Side-chain swaps in a minibinder for a DUF1667 protein

The target is a DUF1667 domain-containing protein from a Candidatus Bathyarchaeota archaeon.

Target sequence: MKASEKPHTRTLKLTCIACPLGCKIKLLVKDSEVLSIEGNRCPRGAVFAQSEINPRRTLITVLKVNGGDLPVVSVKTSKPIPKDLIPKAMKDLSKVIVEAPVRAGDTIVKNLLGLEVDVVATRDVEKI

Starting binder: SFFPFLNGKNGIMQQVVRPPDDDPHKMEINIFVKGKNAKRDYRKLSRLAKKLKKQGKSAEEIMDALADEVARIMRQ

Backbone model:
């Protein structure tokens, strides 16, 4: 007869790189939520540990431009997004073609992947 | 697997993936090139990106320089 209950939590071990102390941090995690953090000696260690479980990144890329003095425009996500969603974000963005002119700060894509994050231009592209 | 987005058979795509704390060890620069000159174009863009990163340029500065170089390649 097997015991029917296993914790759906897990323990992760990290070495903190946020400061020179190099603390060995132990995390108790449930469904991508940090339940406890041990071993950090400063608040930066706790912040580091949380970011390593669910890393978020600003994606900076280029999109194709029609009718511009450049064939592409640089863009970025308005906020960091989950790193594991970057391949899906790139797939959606690869379909986007922007019409010149473009101004830095222009919103090119709204609500990327339903994340409440926009994709905004980071430079100007003039119309030709 | 995710770059059928390159219109037609030739194309260049770049990305920079930047952490919120701006740790340069976590900044990733990815360059994807498809076409008959792919090796040449990749090497040129990759060397430029590496040079600029070594100089401490920001992700935005690197991407703008790469975009300018892509424009020169595409006008050939």
């Amino acid at each position: 007869m097997k015991a029917s209950e296993k914790p759906h939590t897990r323990t992760l071990k990290l070495t903190c790189i946020a400061c020179p102390l190099g603390c060995k941090i132990k995390l108790l995690v449930k469904d991508s939520e940090v339940l406890s953090i041990e071993g950090n000696r400063c608040p930066r260690g706790a912040v580091f540990a949380q970011s390593e479980i669910n890393p978020r990144r600003t994606l900076i890329t280029v999109l194709k431009v029609n009718g511009g003095d450049l064939p592409v425009v640089s863009v970025k996500t308005s906020k960091p997004i989950p790193k594991d969603l970057i391949p899906k974000a790139m797939k959606d963005l690869s379909k986007v073609i922007v019409e010149a002119p473009v101004r830095a700060g222009d919103t090119i894509v709204k609500n990327l992947l339903g994340l409440e994050v926009d994709v905004v231009a980071t430079r100007d592209v003039e119309k030709i | 697997s995710f770059f059928p987005f390159l219109n037609g058979k030739n194309g260049i795509m770049q990305q920079v993936v930047r952490p919120p704390d701006d740790d340069p060890h976590k900044m990733e620069i990815n360059i994807f090139v498809k076409g008959k000159n792919a090796k040449r174009d990749y090497r040129k863009l990759s060397r430029l990106a590496k040079k600029l990163k070594k100089q401490g340029k920001s992700a935005e500065e690197i991407m703008d320089a790469l975009a300018d170089e892509v424009a020169r390649i595409m006008r050939q």

All structures and outcomes here are computed rather than measured, with each effect judged by comparing predicted interfaces.

Q: How does predicted affinity change with p.Val16Phe, in the binder's first strand?

A: Predicted affinity falls, so the starting design remains the parent, the best design so far. Both residues share a backbone hydrogen bond with target Ile60, and phenylalanine also packs against it. The contacts do not explain the loss, though valine's preference for strands may matter.

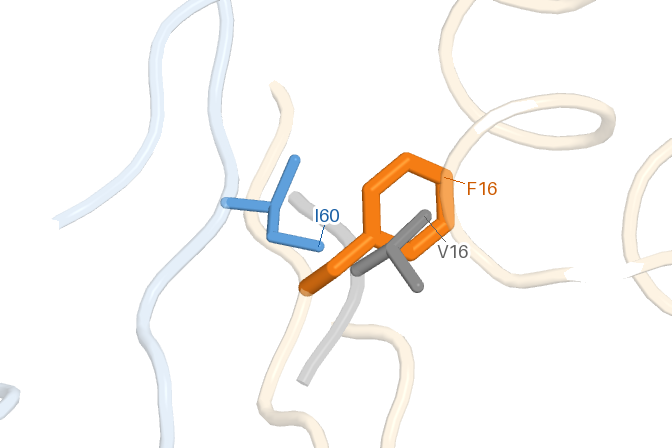
The p.Val16Phe swap beside target Ile60, with the old side chain gray, the new one orange and the target blue. Each close-up shows one of several predicted models, with close polar atoms joined by dashes; the text follows the consensus of the predictions, so the two can differ.

Q: Is p.Gln15Trp, in the same strand, a predicted stronger binder, weaker binder or no change?

A: A predicted stronger binder, and the new parent. Gln15 rests against target Leu59, while tryptophan also reaches Thr61 and Met90. Binder Arg18 gains contact with target Ile60 too. The broad ring probably helps by covering more of this largely nonpolar patch.

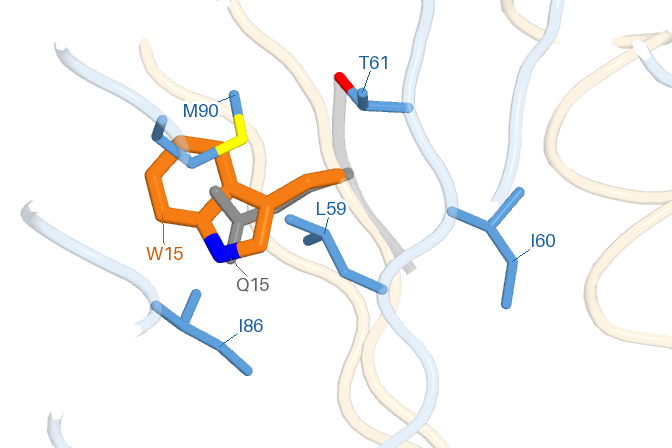
The p.Gln15Trp swap among target Leu59, Thr61 and Met90.

Q: True or false: the first-strand mutant p.Arg18Gln is predicted to bind less tightly than the parent.

A: False; predicted binding is roughly equal, and Arg18 stays. Glutamine keeps the backbone hydrogen bond to target Thr58 and removes a positive charge near target Lys76, but loses the packing on Thr58 and Ile60. These effects may cancel.

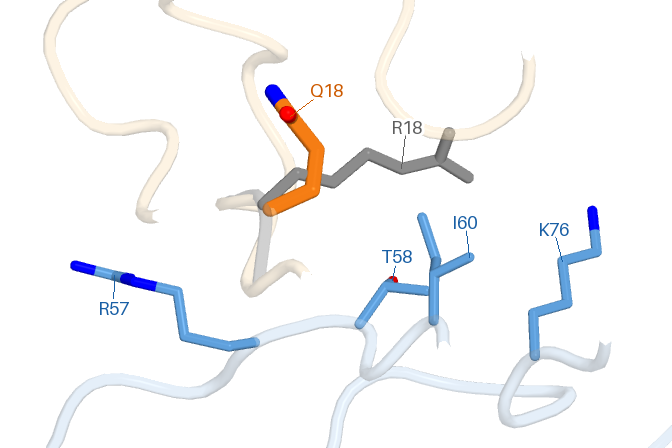
The p.Arg18Gln swap with target Thr58, Ile60 and Lys76.

Q: Does p.Glu28Phe/p.Asp68Asn, in the second strand and second helix, outperform the parent in predicted binding?

A: No, it underperforms and is dropped. Two salt bridges disappear, from Glu28 to target Lys83 and from Asp68 to target Arg123, although Asn68 still hydrogen-bonds to that arginine. The binder docks differently, with Phe28 against target Arg57, Lys83 and Ile86 and its backbone paired with Thr58 and Ile60. Neither swap can be blamed alone.

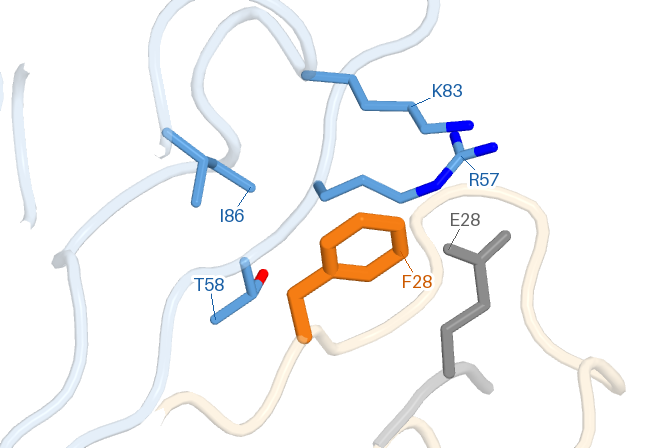
The p.Glu28Phe swap near target Arg57, Lys83 and Ile86, with the old binder overlaid on the new pose.

Q: What happens to predicted affinity with the loop swap p.Pro19Tyr?

A: It holds steady, and the parent is kept. Proline lies against target Arg57; tyrosine adds a hydrogen bond to it and reaches target Ile17 and Phe48. Binder Lys26 also meets Ile17, but Glu28 loses its salt bridge to target Lys83, perhaps offsetting the gains.

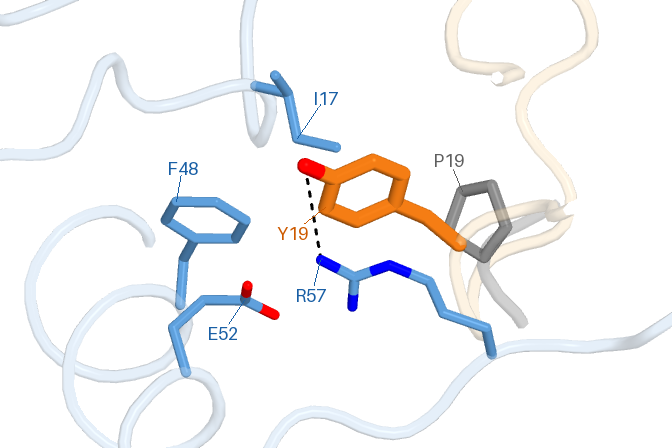
The p.Pro19Tyr swap near target Ile17, Phe48 and Arg57, with the old binder overlaid on the new pose.

Q: Where does the loop swap p.Phe2Asp belong in predicted binding: stronger, weaker or no change?

A: No change, so Phe2 stays. In the parent it only grazes target Ser94, and aspartate makes no lasting contact, so there seems to be little to lose.

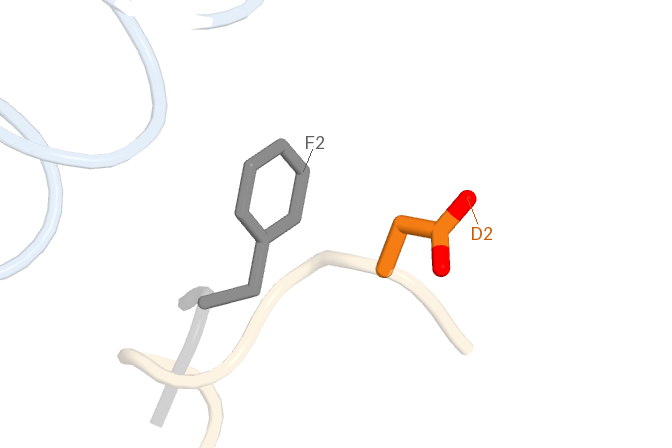
The p.Phe2Asp swap, with the old binder overlaid on the new pose.

Q: True or false: p.Phe32Val/p.Ala59Gly, in the second strand and second helix, loosens predicted binding.

A: False; it is predicted to bind more tightly and becomes the parent. Position 32 has no stable target contact before or after, and position 59 only brushes target Ile60. Binder Glu60 now packs against Ile60, while binder Arg18 stops packing on target Thr58 and Ile60. The smaller residues may let the binder settle differently, but their separate effects are unknown.

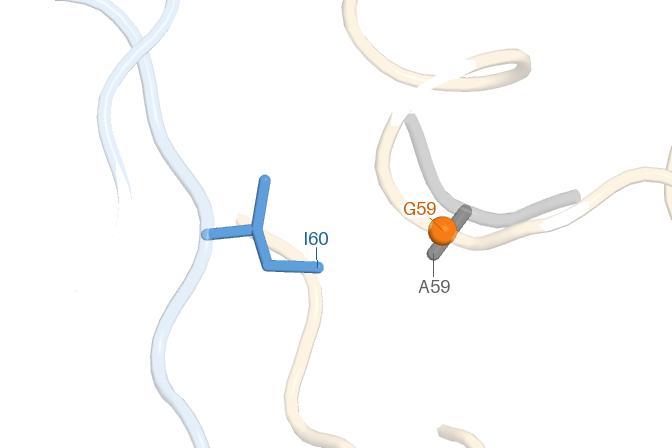
The p.Ala59Gly swap beside target Ile60.

Q: Is p.Gln14Asn/p.Asp68Asn, in the first strand and second helix, predicted to outperform the parent?

A: No, it underperforms by a wide margin and is discarded. Gln14 makes a backbone hydrogen bond to target Thr61 and touches Val62, whereas Asn14 has no lasting contact and the binder sits differently. At position 68, the salt bridge to target Arg123 becomes a hydrogen bond. Both mutants containing Asn68 shift and fare worse, which casts suspicion on it without isolating it.

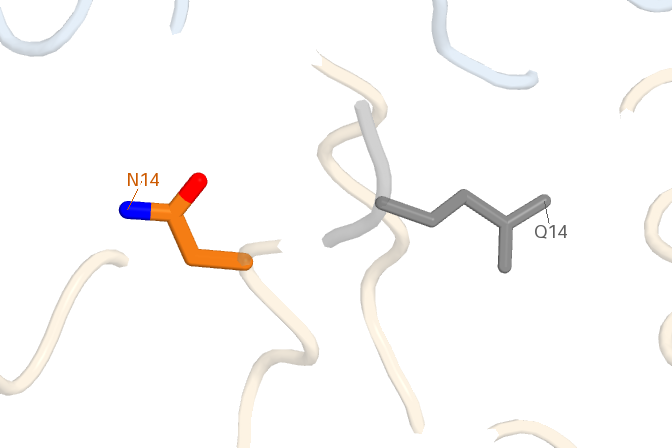
The p.Gln14Asn swap, with the old binder overlaid on the new pose.

Q: How does predicted affinity respond to p.Val17Asp, in the first strand?

A: It holds steady, and Val17 remains. Aspartate keeps valine's contacts with target Arg57 and Ile86 and adds a salt bridge to Arg57. The cost of drawing a charge out of water next to nonpolar Ile86 may use up that benefit.

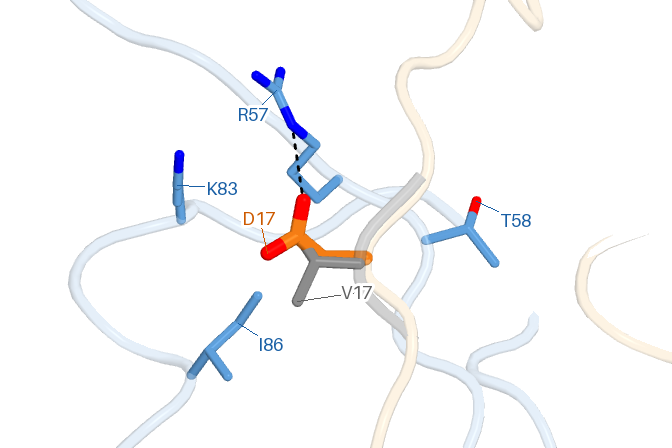
The p.Val17Asp swap with target Arg57 and Ile86.

Q: Is the first-strand mutant p.Trp15Tyr predicted to bind more strongly, more weakly or the same?

A: The same, so Trp15 is retained. Tyrosine covers target Leu59, Thr61 and Met90 as tryptophan does, and also touches Ile86. Either aromatic ring appears to suit this patch.

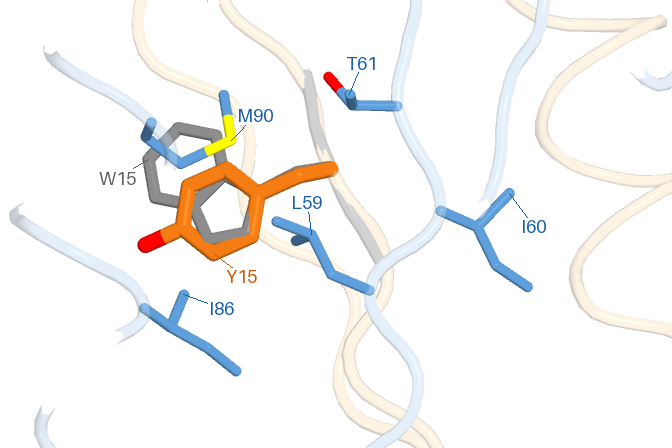
The p.Trp15Tyr swap among target Leu59, Thr61, Ile86 and Met90.

Q: True or false: p.Glu60Phe, in the second helix, is expected to bind less tightly than the parent.

A: True, predicted binding is weaker, and Glu60 stays. Phenylalanine keeps contact with target Ile60 and lies against Lys76 and Thr122, but cannot form glutamate's salt bridge with Lys76. Charge pairing seems worth more here than extra packing.

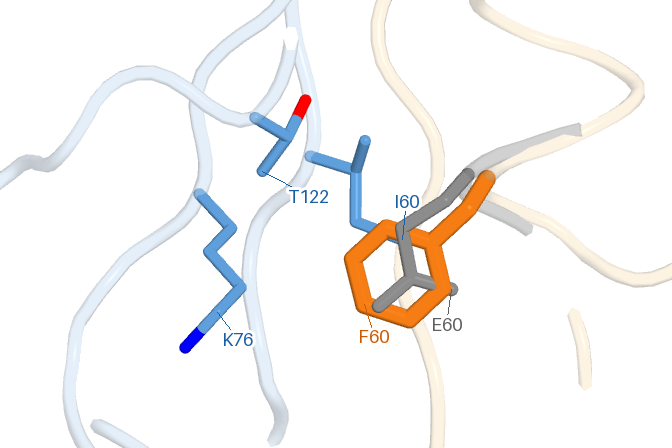
The p.Glu60Phe swap with target Ile60, Lys76 and Thr122.

Q: Does p.Gln14Val, in the first strand, outperform the parent in modelled binding?

A: Yes, and it becomes the parent. Valine keeps both the backbone hydrogen bond to target Thr61 and the contact with Val62, so the contacts alone do not explain the gain. Its branched, nonpolar side chain may steady the strand and match Val62 better.

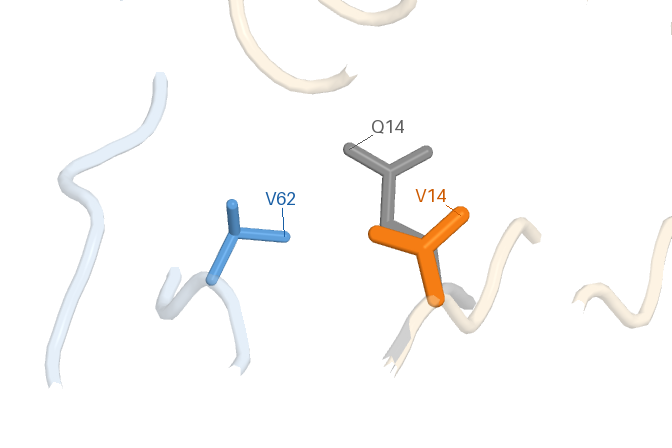
The p.Gln14Val swap beside target Val62.

Q: What does p.Trp15Gln, restoring the original strand residue, do to predicted affinity?

A: Predicted affinity holds steady, and the parent keeps Trp15. Glutamine still touches target Leu59 but loses Met90. Tryptophan's earlier advantage therefore seems to depend on context, and the swaps adopted since may have made it less important.

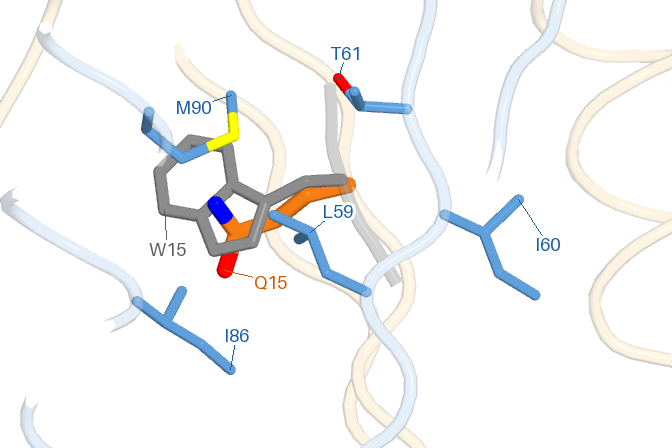
The p.Trp15Gln swap with target Leu59 and Met90.

Q: Which describes the predicted binding of the loop mutant p.Phe3Gly: stronger, weaker or no change?

A: No change, and the swap is not kept. Both residues merely skim target Ser94, suggesting that the ring adds little to the interface.

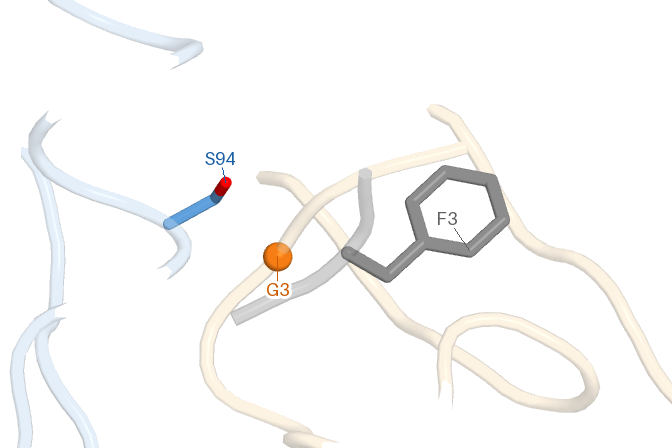
The p.Phe3Gly swap near target Ser94.

Q: True or false: p.Phe3Thr, at the same loop position, weakens predicted binding.

A: False; predicted binding is roughly equal, and the parent stands. The faint contact with target Ser94 goes, while binder Arg18 regains packing on target Thr58. Position 3 again looks peripheral.

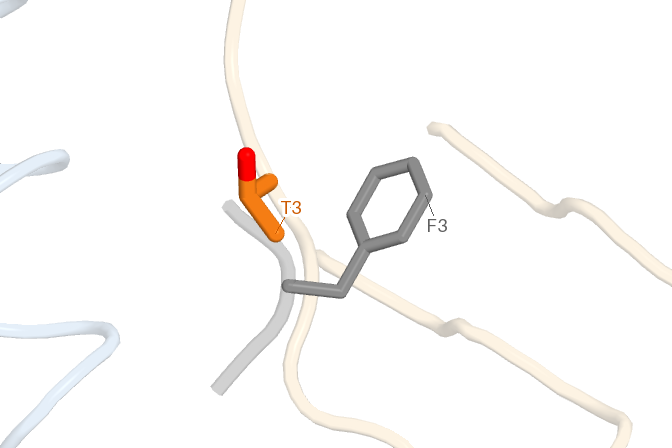
The p.Phe3Thr swap, with no target residue near enough to draw.

Q: Is p.Glu28Ala/p.Asp68His, in the second strand and second helix, predicted to outperform the parent?

A: No, they perform alike, and neither swap is kept. Ala28 loses the salt bridge to target Lys83. His68 trades the bridge to target Arg123 for a hydrogen bond and touches target Leu70. Meanwhile, binder Asp64 gives up its hydrogen bond to target Ser74 and forms a salt bridge with Arg123, which may compensate.

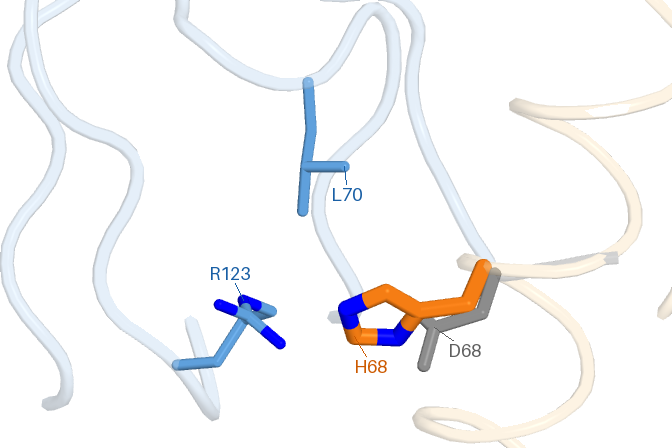
The p.Asp68His swap with target Leu70 and Arg123.

Q: How does predicted affinity change with the loop swap p.Lys26Arg?

A: It holds steady, so Lys26 remains. Lysine has no stable target contact in this parent, and arginine brings its positive charge near target Arg57. Binder Pro20 gains contact with target Arg56, possibly balancing any repulsion.

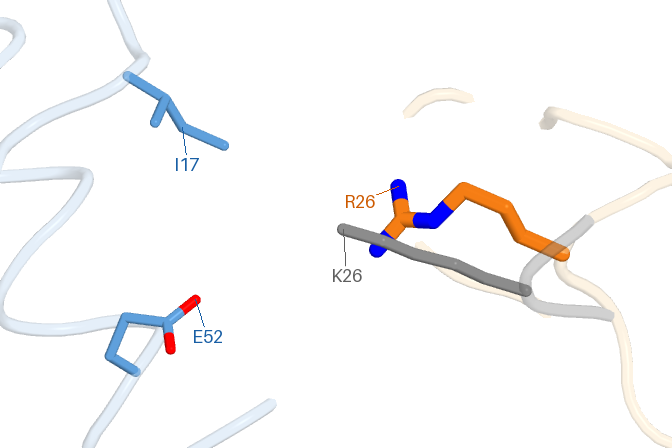
The p.Lys26Arg swap with target Ile17 and Glu52.

The best design overall carries p.Gln14Val/p.Gln15Trp/p.Phe32Val/p.Ala59Gly and is predicted to bind far better than the start.

Final binder: SFFPFLNGKNGIMVWVVRPPDDDPHKMEINIVVKGKNAKRDYRKLSRLAKKLKKQGKSGEEIMDALADEVARIMRQ

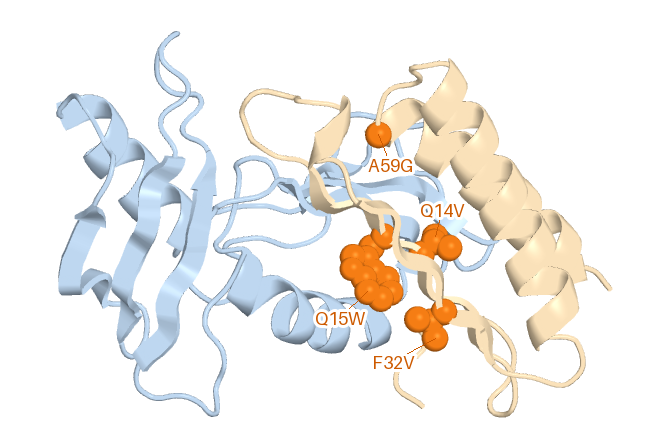
The final complex, with the target pale blue, the binder pale orange and the side chains that differ from the start as orange spheres.

The predictions favor a binder whose first strand makes backbone hydrogen bonds to target Thr58, Ile60 and Thr61. Along that strand, they prefer valine to glutamine at position 14 and to phenylalanine at 16. An aromatic ring at 15 covers target Leu59 and Met90, although glutamine does about as well once the other swaps are present. Small residues at binder positions 32 and 59 are favored as a pair.

On the second helix, the predictions favor an acidic residue at 60 facing target Lys76, and possibly an acidic partner for target Arg123, from position 68 or 64. Binder Met63, Ala71 and Met74 supply nonpolar packing but are untested. The swaps to avoid are phenylalanine at 16 or 60, and Asn68 combined with Phe28 or Asn14. The loop swaps tried bring no predicted gain, even when they add contacts.